# Designing a minibinder for a bacterial DUF1569 protein

A protein surface that mixes charged side chains with small nonpolar patches poses a chemical problem. A binder must displace water to cover the nonpolar atoms, yet every charged or polar group it buries needs a new partner. The target here, a bacterial DUF1569 domain-containing protein, has such a surface.

Target sequence: MKRRQFVKTSLATGAGIIGIGAGTFLLIEDSSKDSLTVDLALRKLDKLSHENFLNIGEWDPYQIFTHCAQSIEFSMSEFPEHKSKFFKRTVGKLAFSIFASKGKMTHGLNEPIPSAPELTKGLDAMIALNRLKKSLIEFDCYQGTLAPHFAYGELTKDEYEIAHVMHLYNHLQEIKS

The starting design is a minibinder of 79 residues: HHHHLTPEEQEEEEQEERDMRGFRRLKRLATMIRIAKARARKAGADGSPAAQKLFAALIARIMKLNAKKNKLRKELLKM

Every structure and outcome below is a computed view of the interface, and none is a laboratory measurement. Each trial makes one mutation in the binder, starting from the best design so far, and is judged against that design.

## Helix 1, toward its C-terminal end

Problem: How does Arg41 to Ser change predicted affinity for the target?

Solution: It probably lowers it, so Arg41 stays. The arginine forms a salt bridge with target Asp140 and lies against Cys141 and Gln143. With serine, the binder cannot be placed reliably. A short, neutral side chain presumably supplies neither the reach nor the charge.

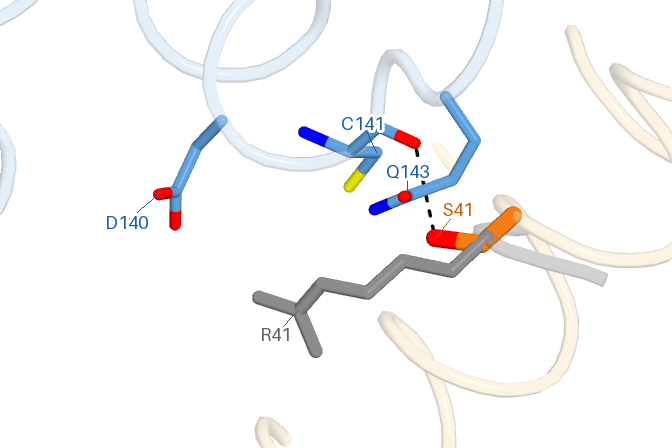
Arg41 to Ser, with the old side chain in gray, the new one in orange, and target Asp140, Cys141 and Gln143 in blue. Dashes in these pictures mark polar contacts in a single prediction; only those that persist from model to model count as bonds in the text.

Problem: True or false: the Gly44 to His variant is predicted to bind less tightly than the best design so far.

Solution: False; it is predicted to bind more tightly, and His44 is carried forward. Glycine makes no lasting contact, whereas histidine rests against target Tyr142 and Gln143 and hydrogen bonds to the Gln143 backbone. Reaching this loop plausibly explains the gain, although the binder also shifts position.

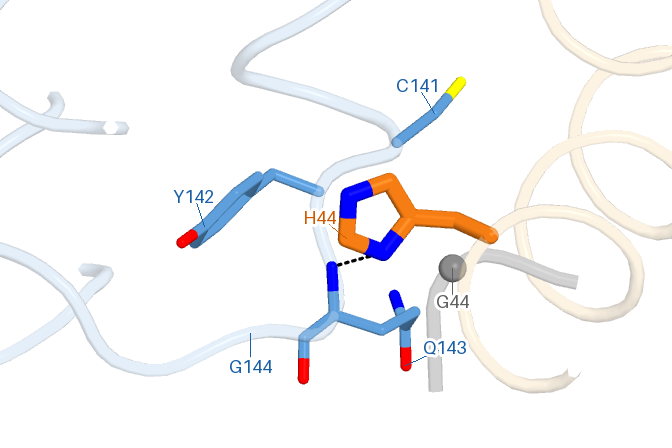
Gly44 to His, with target Tyr142, Gln143 and Gly144.

Problem: Rate Ala40 to Leu as positive, negative or null for predicted affinity.

Solution: Strongly negative, most likely, so Ala40 stays. Its methyl group sits against target Cys141, and the leucine variant has no dependable binding arrangement. There may be too little room here for a larger side chain.

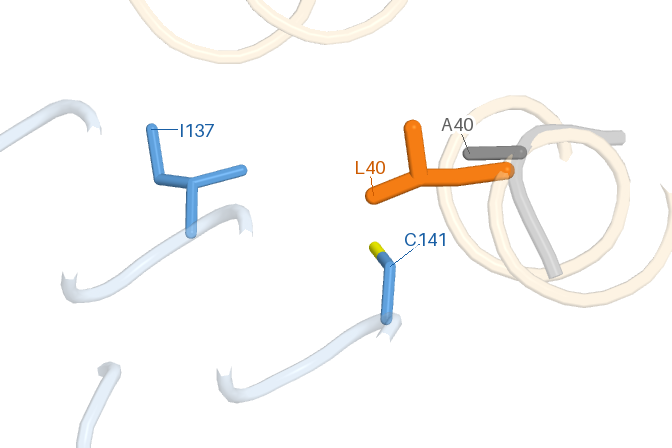
Ala40 to Leu, overlaid on the earlier design's pose, with target Ile137 and Cys141.

## Along both helices

Problem: How does Asn66 to Phe, in helix 2, change predicted affinity?

Solution: It probably raises it, and Phe66 is carried forward. Asparagine only grazes target Leu42, Asp46 and Ile137, while phenylalanine settles against Asp39 and Leu42. The ring likely covers nonpolar surface that the small polar amide leaves exposed.

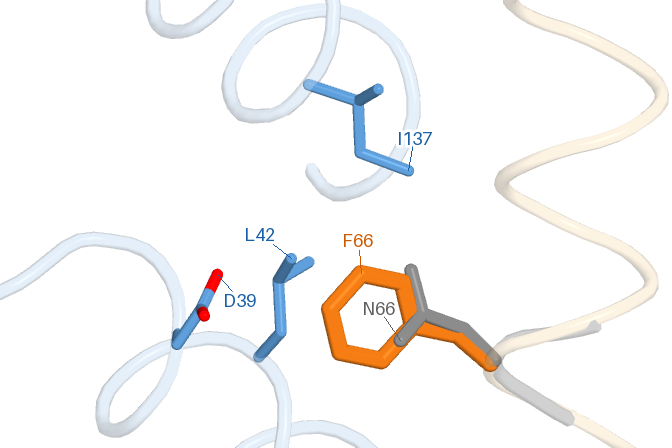
Asn66 to Phe, with the old binder overlaid on the new pose, beside target Asp39, Leu42 and Ile137.

Problem: True or false: Phe23 to Ile, in helix 1, weakens predicted binding.

Solution: False; predicted binding is roughly equal, and Phe23 stays. The binder moves, but neither side chain holds a consistent contact with the target. The aromatic ring seems to contribute little.

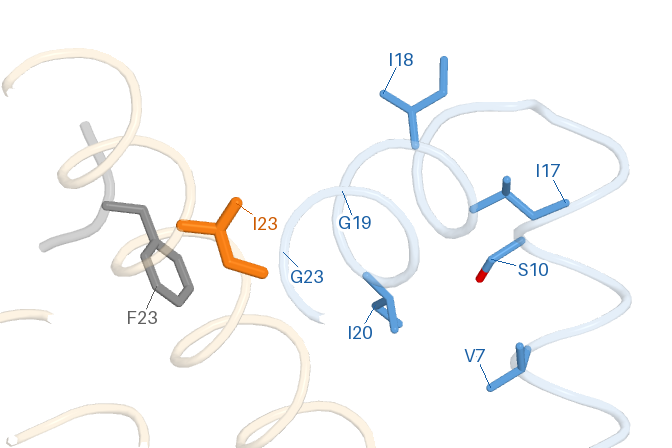
Phe23 to Ile, with target Val7, Ser10, Ile17 and Ile18.

Problem: Rate Phe23 to Glu as positive, negative or null for modelled affinity.

Solution: Null, most likely, and Phe23 again stays. Glutamate, like phenylalanine, finds no stable partner on the target. Tolerance of both a branched hydrocarbon and a charge suggests a position outside the main interface.

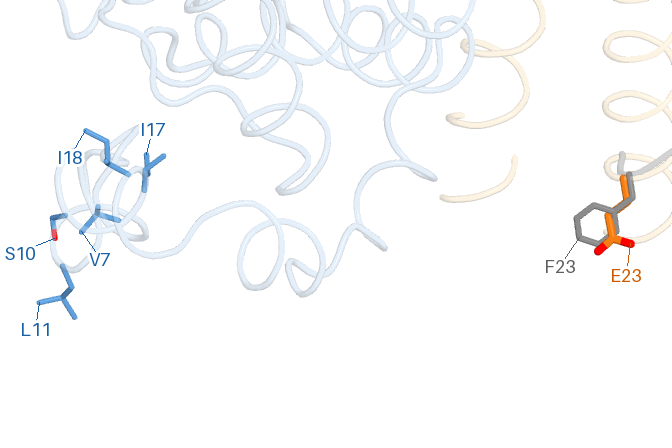
Phe23 to Glu, with target Val7, Ser10 and Leu11.

Problem: How does Ala40 to Glu, in helix 1, change expected affinity?

Solution: It probably lowers it sharply, so Ala40 is retained. Alanine fits against target Cys141, but glutamate leaves the binder's placement uncertain. Repulsion from target Glu138 could contribute, yet neutral leucine fares very poorly too, making size the simpler explanation.

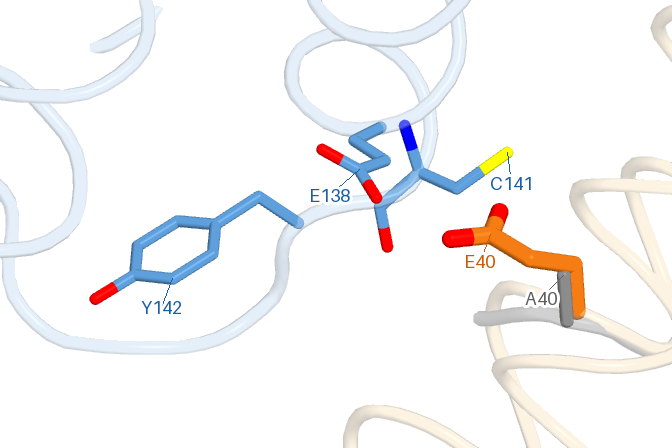
Ala40 to Glu, overlaid on the earlier design's pose, with target Glu138, Cys141 and Tyr142.

## Helix 2

Problem: True or false: the Lys74 to Glu variant is expected to bind less tightly than the best design so far.

Solution: False; it is expected to bind more tightly, and Glu74 is carried forward. Lysine has no persistent contact, and glutamate only brushes target Lys47. The binder also repositions, bringing its Gln15 against target Arg4 and its Met79 into a backbone hydrogen bond with target Lys8. A negative charge may suit the neighborhood of Lys47 better, but so light a contact does not explain the gain by itself.

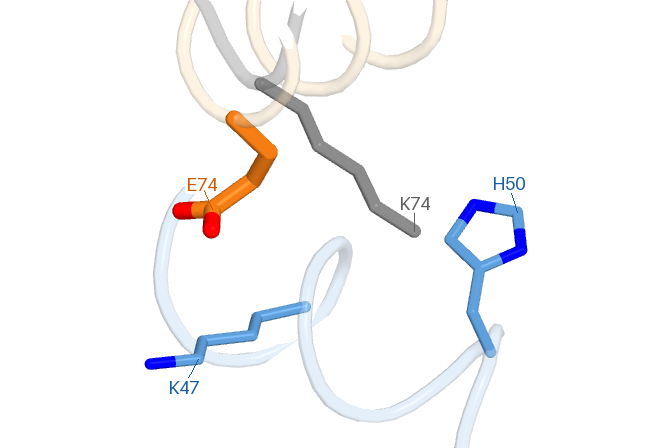
Lys74 to Glu, with target Lys47 and His50.

Problem: Rate Ile62 to Leu as positive, negative or null for predicted affinity.

Solution: Null, most likely, so Ile62 stays. Both isomers lean on target Ile137, which apparently accepts either branching pattern. Changes elsewhere may offset each other: for example, binder Phe66 gains contact with Ile137, while binder Met79 loses its hydrogen bond to target Lys8.

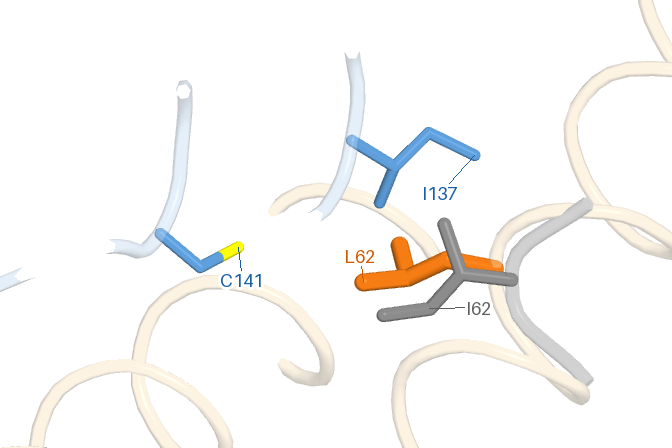
Ile62 to Leu, with target Ile137 and Cys141.

## Where helix 1 meets the target loop

Problem: How does Arg41 to Trp change computed affinity?

Solution: It probably lowers it greatly, and Arg41 stays. Tryptophan lies along target Tyr142, Gln143 and Gly144, but gives up arginine's salt bridge to Asp140 and hydrogen bond to that residue's backbone. Binder His44 also loses its hold on target Gln143, and binder Lys37 its salt bridge to target Asp39, though binder Lys69 gains one there. Together with the serine trial, this suggests that bulk cannot replace a long, positively charged hydrogen bond donor.

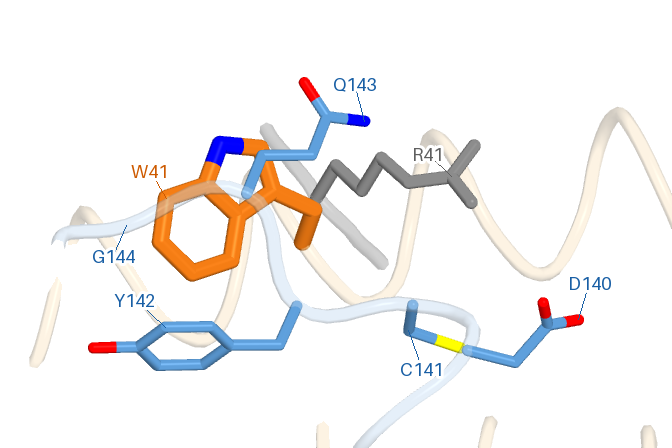
Arg41 to Trp, with target Asp140 through Gly144.

Problem: True or false: His44 to Asn weakens predicted binding.

Solution: False; predicted binding is about equal, and His44 stays. Asparagine reproduces the contacts with target Tyr142 and Gln143, including the hydrogen bond to the Gln143 backbone, although some distant contacts lapse. What seems to matter is a side chain that reaches the loop and can hydrogen bond, which glycine lacks.

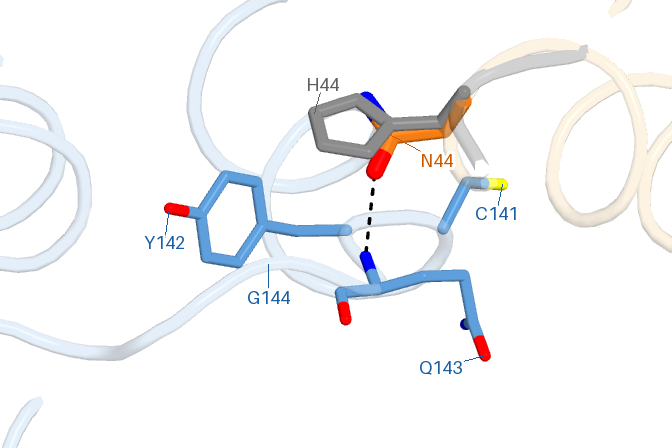
His44 to Asn, with target Tyr142, Gln143 and Gly144.

Problem: Rate Ala45 to Ser as positive, negative or null for expected affinity.

Solution: Most likely null, so Ala45 stays. Alanine rests on target Gln143 and serine only skims it, while binder Phe23 picks up contact with target Leu11. The alanine's contact is probably a minor one.

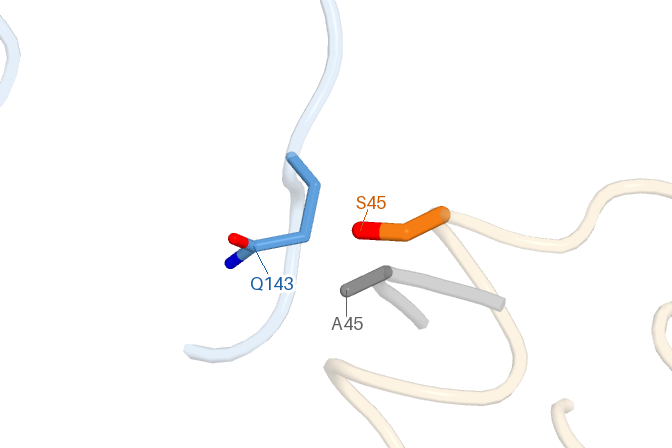
Ala45 to Ser, with target Gln143.

## The target-facing side of helix 2

Problem: How does Ile59 to Thr change predicted affinity?

Solution: It probably leaves it about unchanged, and Ile59 stays. Isoleucine spans target Ile137, Glu138 and Cys141, whereas the smaller threonine reaches only Ile137. Contacts also disappear elsewhere, including binder Met63 against target Lys134. The contacts do not explain why these losses cost so little.

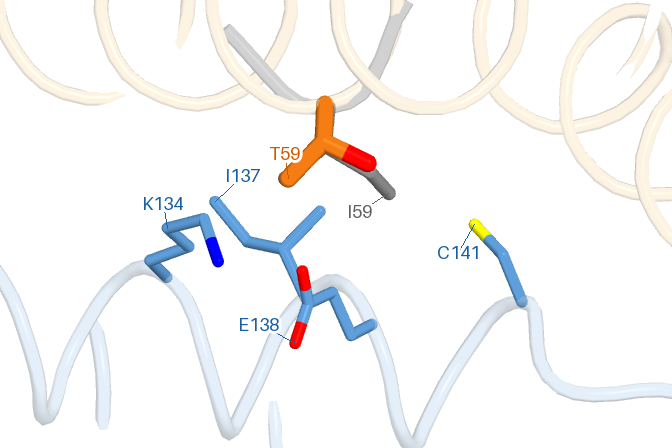
Ile59 to Thr, with target Lys134, Ile137, Glu138 and Cys141.

Problem: True or false: the Arg73 to Leu variant is predicted to bind less tightly than the best design so far.

Solution: True; it is predicted to bind far less tightly, so Arg73 stays. The arginine hydrogen bonds to the backbone of target Leu11 and lies against both Leu11 and Arg43. Leucine would remove the like-charge pairing with Arg43, yet no convincing complex emerges. Arginine's reach and hydrogen bonding plausibly outweigh the repulsion.

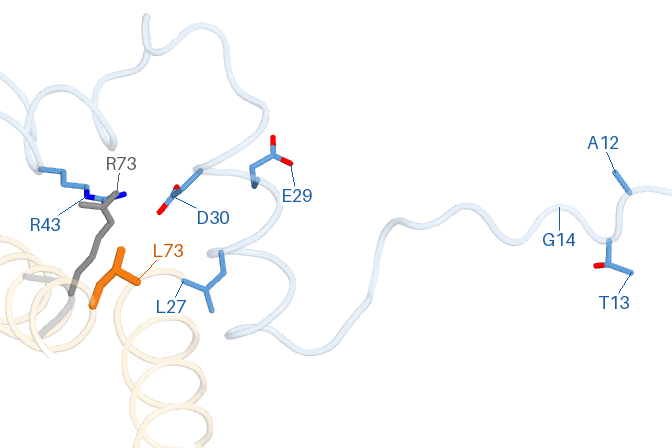
Arg73 to Leu, with target Ala12, Thr13, Glu29 and Arg43.

## Beside the target's N-terminal helix

Problem: Rate Glu16 to Gln, in binder helix 1, as positive, negative or null for modelled affinity.

Solution: Null, most likely, and Glu16 stays. Glutamate forms a salt bridge with target Arg3, while neutral glutamine keeps no regular contact. The binder shifts, and its Arg73 and Leu77 trade contacts with target Leu11 and Lys8, respectively, for contacts with Leu26. That rearrangement may compensate, or the salt bridge may be worth little.

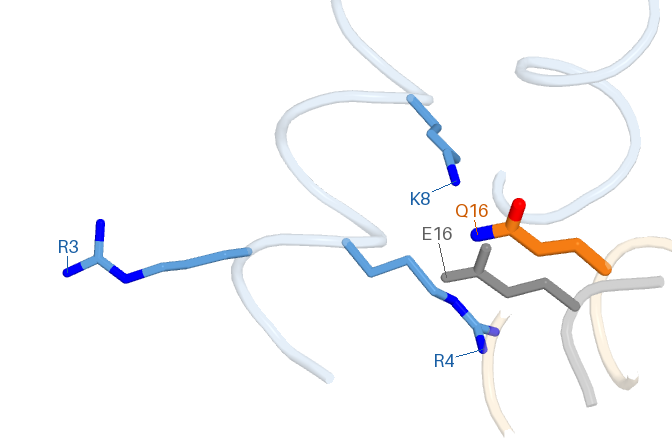
Glu16 to Gln, with target Arg3, Arg4 and Lys8.

Problem: How does Met79 to Phe, in the binder's C-terminal loop, change predicted affinity?

Solution: It probably leaves it much the same, so Met79 stays. Backbone hydrogen bonds with target Arg4 and Lys8 give way to phenylalanine resting on Lys8. An aromatic ring can cover lysine's hydrocarbon stem, and the exchange appears roughly even.

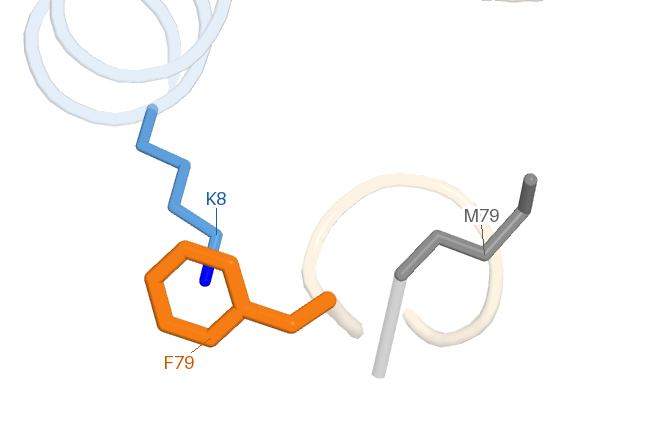
Met79 to Phe, with the old binder overlaid on the new pose, beside target Lys8.

## The whole interface

The best design overall carries Gly44 to His, Asn66 to Phe and Lys74 to Glu. It is predicted to be far better than the starting design, and its interface is modelled with confidence.

Final sequence: HHHHLTPEEQEEEEQEERDMRGFRRLKRLATMIRIAKARARKAHADGSPAAQKLFAALIARIMKLFAKKNKLREELLKM

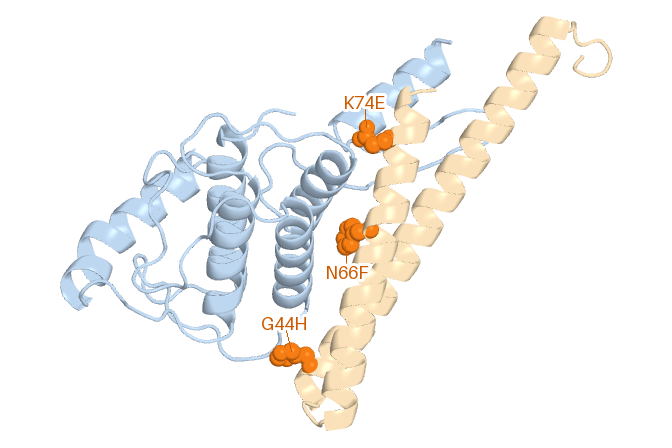
The final complex, with the target in pale blue, the binder in pale orange and the side chains that differ from the start as orange spheres.

On binder helix 1, the predictions favor a small alanine at position 40 against target Cys141, and arginine at 41 to pair with target Asp140. Position 44 does well with histidine or asparagine, each able to hydrogen bond to the backbone of target Gln143.

On binder helix 2, they favor a large nonpolar ring at 66 over target Leu42, arginine at 73 reaching the target backbone, and glutamate over lysine at 74. Binder positions 16, 23, 45, 59, 62 and 79 tolerate the mutations tried, without clear gain.

The predictions argue against enlarging binder Ala40, and against exchanging binder Arg41 or Arg73 for uncharged side chains, even when the exchange offers a broader surface or removes an apparent charge repulsion.